The target is a MoaD/ThiS family protein from Myxococcia, or possibly one domain of it. Its binding site combines an exposed strand, a loop containing proline and tryptophan, and the end of a helix.

Target sequence: MCWQTWRTILKVKASFFGPIKRPWPEQSRQLEVGEGCTVEQLLSGLGYSPQDMRRVAVVRNGKRASLGTGLEEGDDLRFVLLAGGG

Starting nanobody, numbered sequentially along its chain: QVQLQESGGGLVQAGGSLRVSCAASGRTSSIKATAWFRQAPGKEREFLAAMLGGGVRVYGDSVRGRFTISRDYAKNSVDLQLDGLRPEDTAVYYCAAIVGSFDGLGEEDFDYWGQGTQVTVSS

At the start, binder Arg57 and Tyr59 in CDR2 form backbone hydrogen bonds with target strand residues Glu32 and Gln30, while CDR3 reaches target Pro23, Trp24 and Leu46. All structures and binding outcomes here are computed, with no experiment behind them. Each mutant is made from and compared with the parent, the best design so far.

## Mutant 1

Problem: Is predicted binding worse or better with Leu105Pro?

Solution: Neither, so the parent stays. In CDR3, proline rests against target Pro23 and Trp24 but, lacking an amide hydrogen, loses leucine's backbone hydrogen bond to Pro23. Contacts are also gained and lost in CDR2, and the changes appear to cancel.

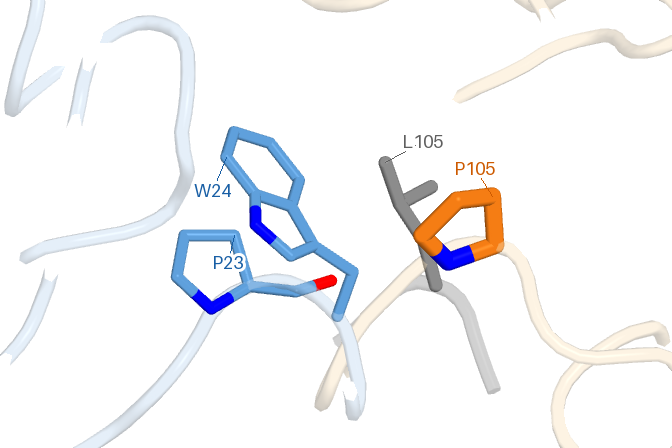
Leu105Pro beside target Pro23 and Trp24, with the old side chain gray, the new one orange and target residues blue. Dashes in these pictures mark polar contacts in a single prediction; the text goes by what most predictions agree on, which may be fewer bonds.

## Mutant 2

Problem: What is the net effect of Gly54Ile/Arg57Glu?

Solution: A predicted loss in binding, with no reliable bound arrangement. The parent's Gly54 hydrogen-bonds to the backbone of target Cys2 and Trp3, and its Arg57 forms a salt bridge with target Glu32. Isoleucine may crowd and glutamate may repel, but their effects cannot be separated.

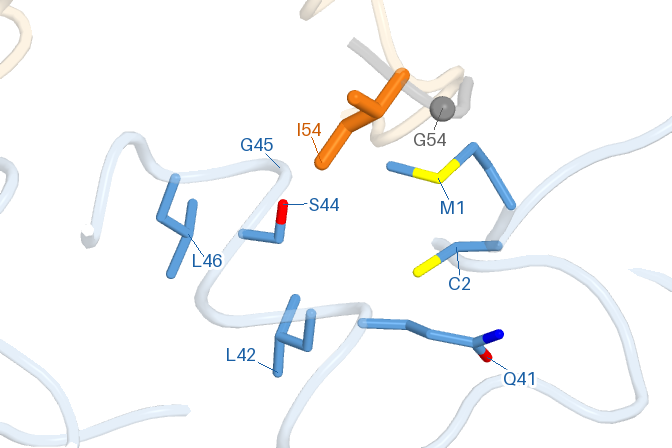
Gly54Ile, overlaid on the parent's pose, near target Cys2, Leu42 and Gly45.

## Mutant 3

Problem: Does Val58Leu gain or lose affinity?

Solution: It loses predicted affinity, and its placement becomes uncertain. Valine in CDR2 nestles among target Trp24, Arg29 and Leu31, a space that may be too tight for the longer leucine.

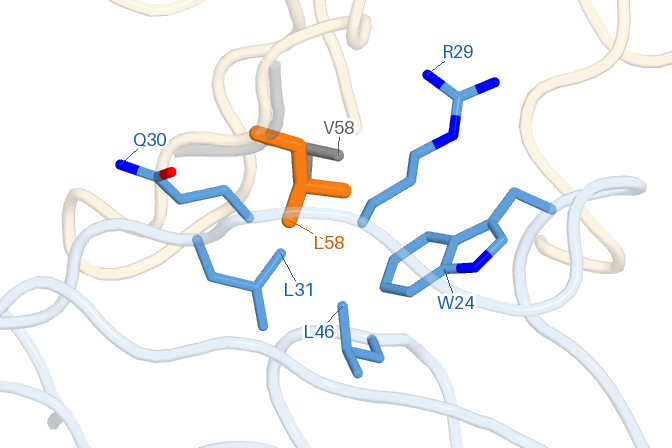
Val58Leu, overlaid on the parent's pose, among target Trp24, Arg29 and Leu31.

## Mutant 4

Problem: Is modelled binding worse or better with Arg57Asp?

Solution: Worse, with no dependable docking. Arginine lies against target Trp3 and pairs with Glu32. The short, negative aspartate probably replaces that attraction with repulsion.

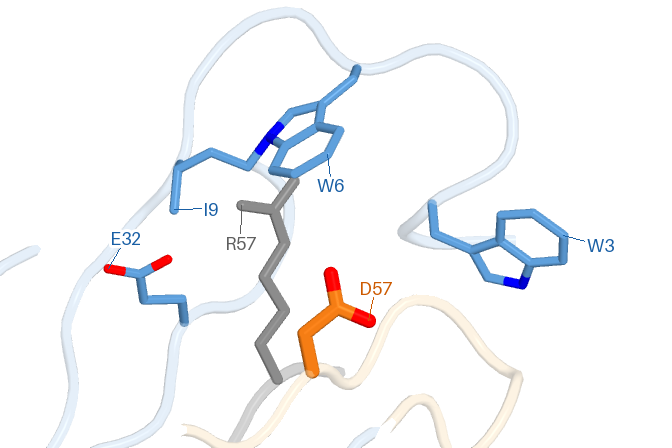
Arg57Asp with target Trp3, Ile9 and Glu32.

## Mutant 5

Problem: What is the net effect of Gly55Leu/Tyr59Ala?

Solution: A loss in computed binding, leaving the complex poorly defined. The parent's Gly55 only grazes target Trp3 and Glu32, whereas its Tyr59 leans on Glu32 and hydrogen-bonds to it. Removing the ring or restricting the CDR2 turn could be responsible.

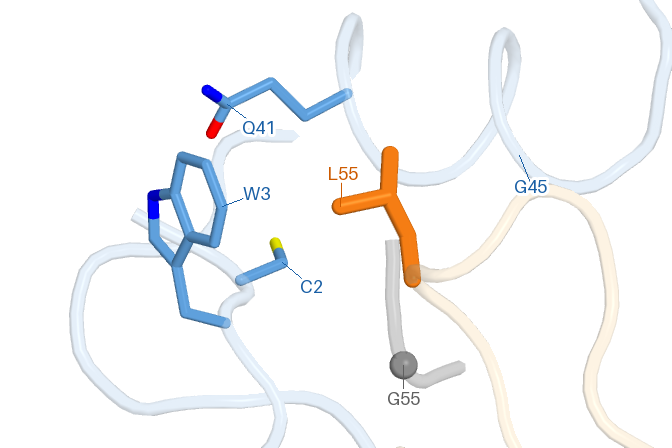
Gly55Leu with target Cys2, Trp3 and Gln41.

## Mutant 6

Problem: Does Gly55Asp/Arg57Lys gain or lose affinity?

Solution: It is predicted to lose affinity, and no convincing pose emerges. Lysine retains the charge but may not reproduce arginine's fit against target Glu32, while aspartate adds a negative charge near that same residue. Either could contribute.

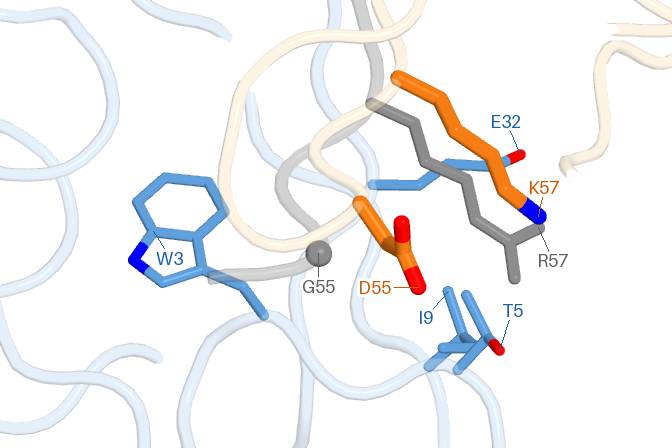
Gly55Asp/Arg57Lys with target Trp3, Ile9 and Glu32.

## Mutant 7

Problem: Is predicted binding worse or better with Phe102His/Asp103Glu?

Solution: About the same, and the parent is kept. In CDR3, phenylalanine's packing against target Leu46 and Gly47 gives way to histidine's light contact with Lys21 and Leu46. Glutamate, like aspartate, merely skims the target loop around Arg22. Position 102 apparently tolerates a more polar ring in this pairing.

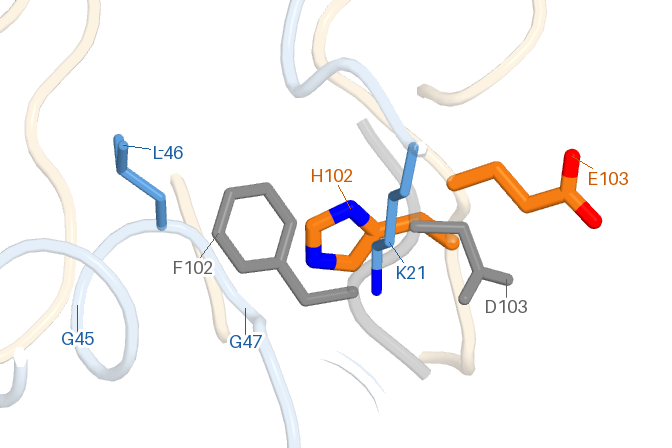
Phe102His/Asp103Glu with target Lys21, Leu46 and Gly47.

## Mutant 8

Problem: What is the net effect of Val56Ile?

Solution: A large predicted gain in binding, making this the new parent. The CDR2 side chain keeps target Val33 and Leu42 and exchanges Cys2 for Gly45. Its extra carbon plausibly fills the nonpolar space between strand and helix, outweighing the loss of binder Gly54's backbone bonds to target Cys2 and Trp3.

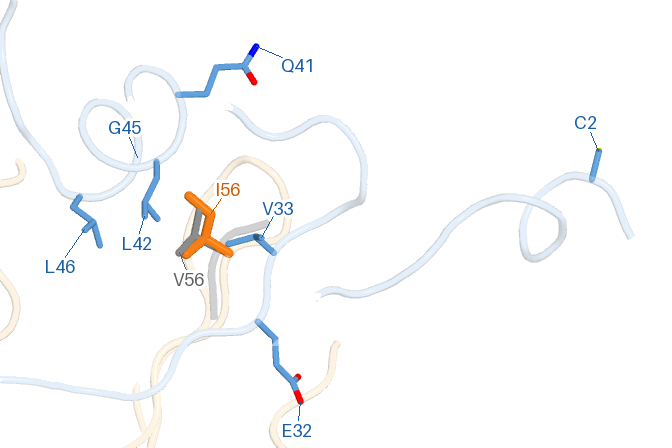
Val56Ile with target Cys2, Val33, Leu42 and Gly45.

## Mutant 9

Problem: Does Leu52Phe gain or lose affinity?

Solution: It loses much of its predicted affinity. The CDR2 ring keeps target Leu46 and adds Pro23, and nearby binder residues gain contacts. However, backbone bonds to target Gln30 and Pro23 disappear, as does binder Phe102's packing against Leu46. The bulkier residue may wedge the interface out of alignment.

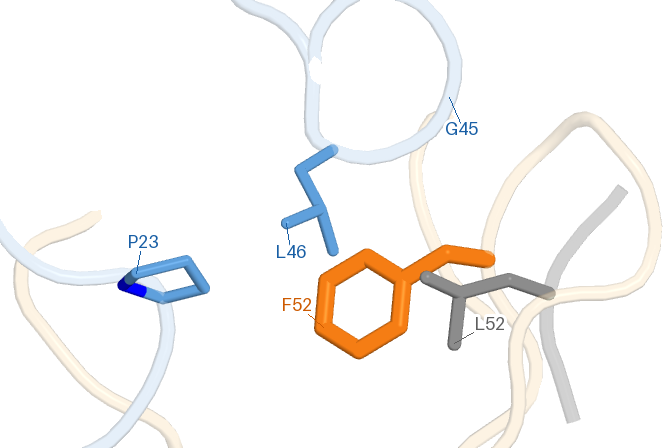
Leu52Phe with target Pro23, Gly45 and Leu46.

## Mutant 10

Problem: Is computed binding worse or better with Ile56Lys?

Solution: Far worse, with no trustworthy placement. Isoleucine sits against target Val33, Leu42 and Gly45, a nonpolar patch where burying a charge is probably costly.

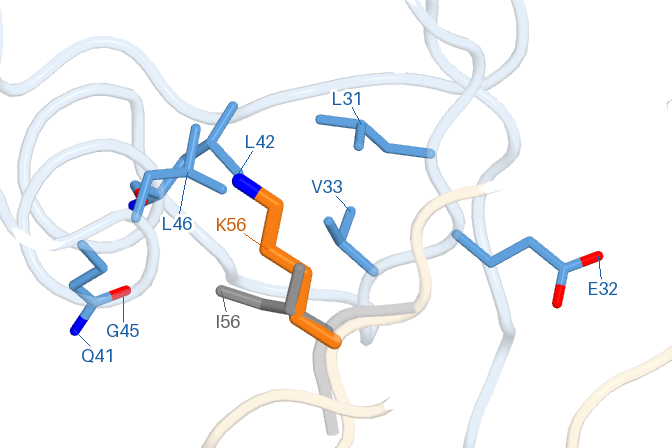
Ile56Lys, overlaid on the parent's pose, near target Val33, Leu42 and Gly45.

## Mutant 11

Problem: What is the net effect of Gly55His?

Solution: A loss in predicted binding. Glycine only brushes target Glu32, while histidine settles against Trp3. That added contact does not explain the loss; the turn may need glycine's flexibility.

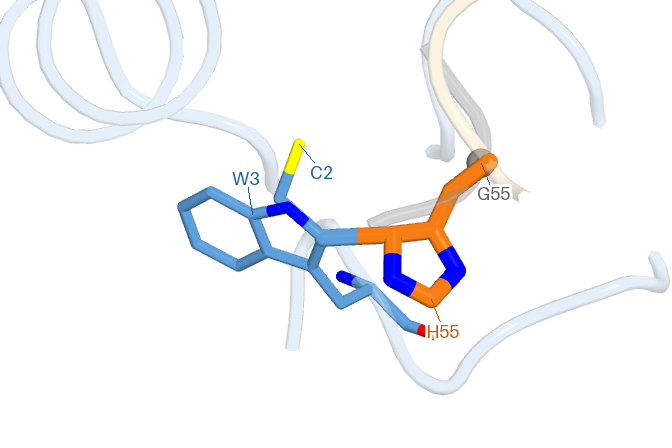
Gly55His with target Cys2 and Trp3.

## Mutant 12

Problem: Does Tyr59Ser gain or lose affinity?

Solution: Its modelled affinity drops sharply. Tyrosine's packing and hydrogen bond with target Glu32 vanish, along with its backbone bond to Gln30, leaving serine in faint contact with target Arg29. The ring likely helps hold the two strands together.

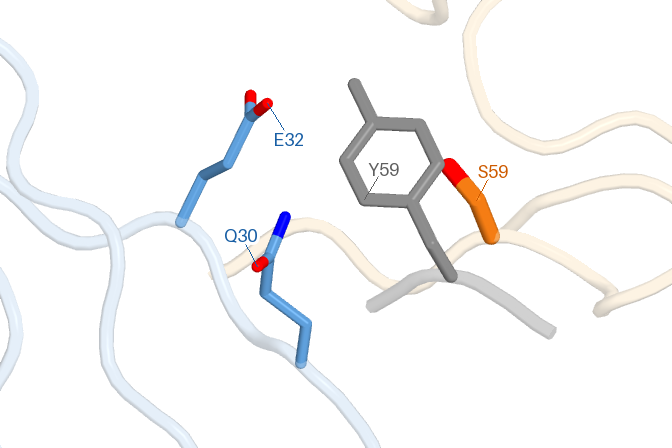
Tyr59Ser with target Gln30 and Glu32.

## Mutant 13

Problem: Is predicted binding worse or better with Ile56Thr/Gly106Met?

Solution: Better, and both substitutions pass into the new parent. Threonine loosens the packing around target Val33, but methionine in CDR3 lies against target Trp24 and Pro25, where glycine offers little contact. Binder Asp103 also gains a salt bridge with target Lys21, while nearing the like-charged Asp52. The CDR3 gains may offset the looser CDR2, though neither substitution is tested alone.

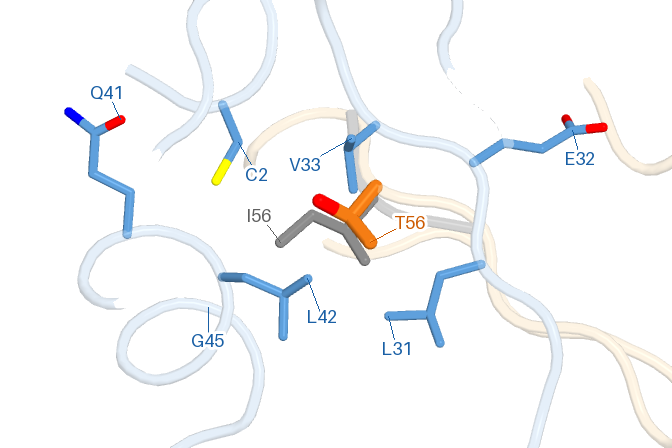
Ile56Thr with target Leu31, Val33 and Leu42.

## Mutant 14

Problem: What is the net effect of Leu52His/Thr56Asn?

Solution: A large predicted loss in binding, without a well-defined complex. The parent's Leu52 lightly meets target Gly45 and Leu46, and its Thr56 skirts target Leu31 and Val33. Greater polarity at either position may suit this greasy surface poorly.

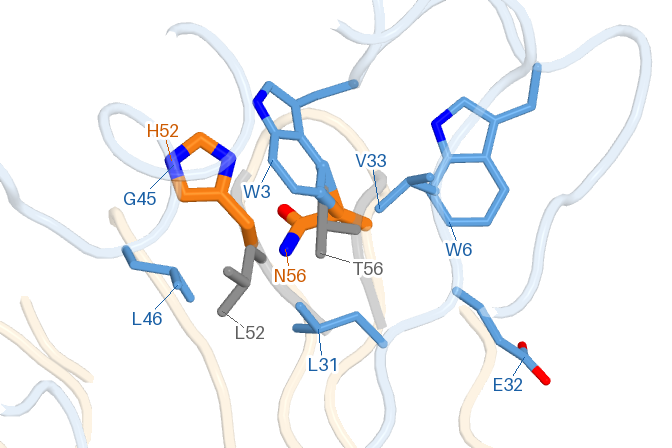
Leu52His/Thr56Asn with target Leu31, Val33, Gly45 and Leu46.

## Mutant 15

Problem: Does Leu52Ile/Phe102Gly gain or lose affinity?

Solution: It loses computed affinity. Isoleucine makes firmer contact with target Gly45, but glycine gives up phenylalanine's hold on target Leu46. Lost packing and a floppier CDR3 are plausible causes, although the isoleucine may also contribute.

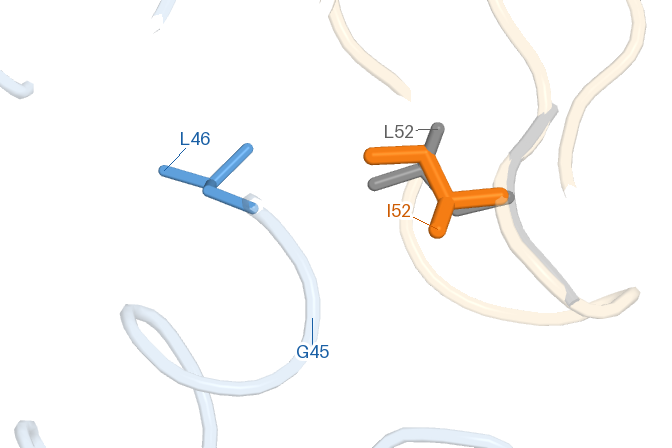
Leu52Ile with target Gly45 and Leu46.

## Mutant 16

Problem: Is modelled binding worse or better with Leu105Phe?

Solution: Far worse. Phenylalanine preserves the backbone bond to target Pro23 and adds packing against Trp24 and Leu46, so the contacts do not account for the decline.

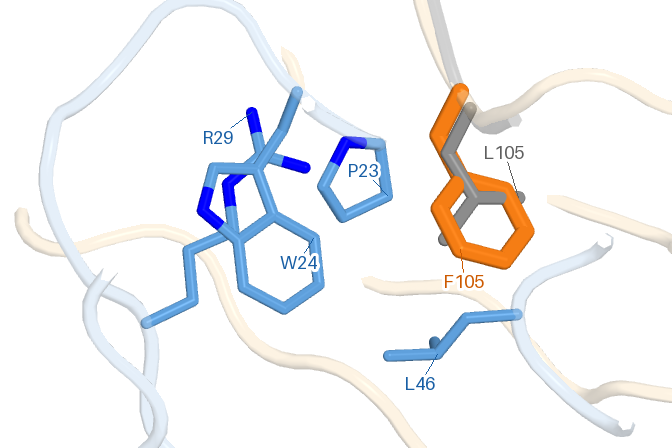
Leu105Phe with target Pro23, Trp24 and Leu46.

## Mutant 17

Problem: What is the net effect of Gly54Ala/Tyr59Gly?

Solution: A large loss in predicted binding. Alanine, like the glycine it replaces, hardly engages the target's N-terminus. Binder Gly59 retains the backbone bond to target Gln30 but loses the packing against Glu32. The missing ring is the likelier cause, given Tyr59Ser, but is not isolated here.

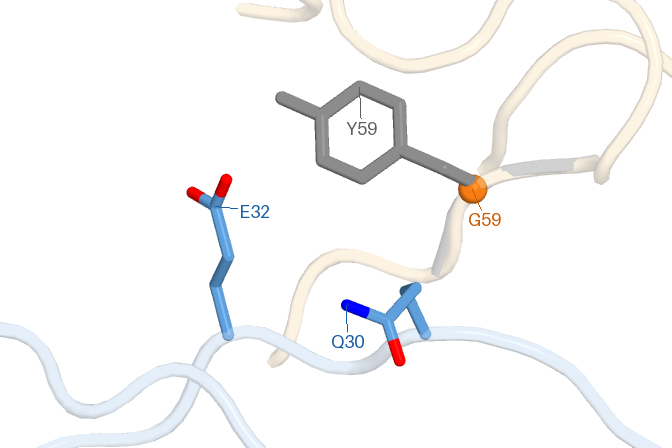
Tyr59Gly with target Gln30 and Glu32.

## Mutant 18

Problem: Does Met106Ile gain or lose affinity?

Solution: Its predicted affinity falls steeply. Methionine spans target Trp24 and Pro25, whereas isoleucine scarcely reaches Pro25. An added contact between binder Phe102 and target Gly47 does not compensate, suggesting that this loop prefers a long, unbranched partner.

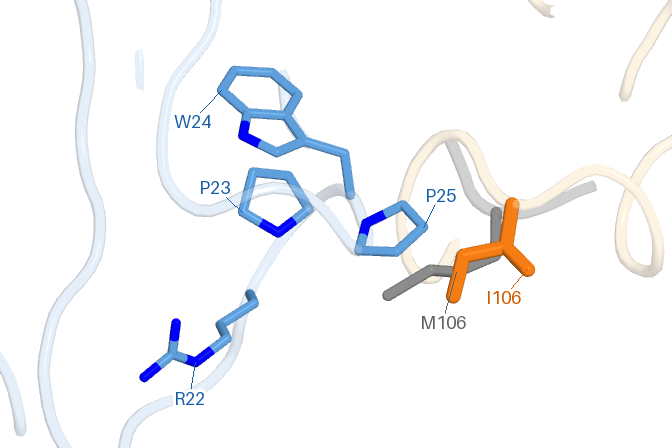
Met106Ile with target Pro23, Trp24 and Pro25.

## The resulting design

The best design is mutant 13, which carries Val56Thr/Gly106Met relative to the start. It has a confidently modelled interface and is predicted to bind far better than the starting nanobody.

Final sequence: QVQLQESGGGLVQAGGSLRVSCAASGRTSSIKATAWFRQAPGKEREFLAAMLGGGTRVYGDSVRGRFTISRDYAKNSVDLQLDGLRPEDTAVYYCAAIVGSFDGLMEEDFDYWGQGTQVTVSS

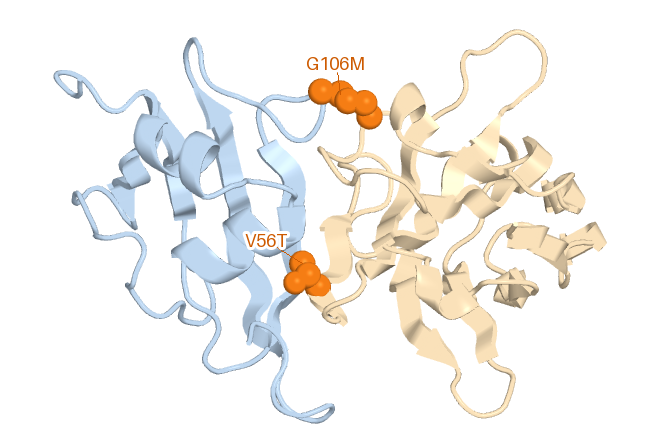
The final complex, with the target pale blue, the binder pale orange and the Val56Thr/Gly106Met side chains as orange spheres.

Along the target strand, the predictions favor backbone pairing supported by three binder side chains: Arg57 for the salt bridge to target Glu32, a compact Val58 against target Trp24, Arg29 and Leu31, and an aromatic Tyr59 over Glu32. Framework Phe47 and Arg64 add contacts with target Arg29 and Gln30.

In CDR3, they favor a long, flexible Met106 on target Trp24 and Pro25 and a ring at position 102 near target Leu46. Binder Asp103 pairs with target Lys21, and the backbone of binder Leu105 holds target Pro23. CDR2 position 56 does well with isoleucine, or with threonine when Met106 accompanies it.

In the binder, the predictions argue against an acid at 57, lysine at 56, a small residue at 59 and replacing Gly55. They also disfavor leucine at 58 and phenylalanine at 52 or 105, even though those rings add contacts.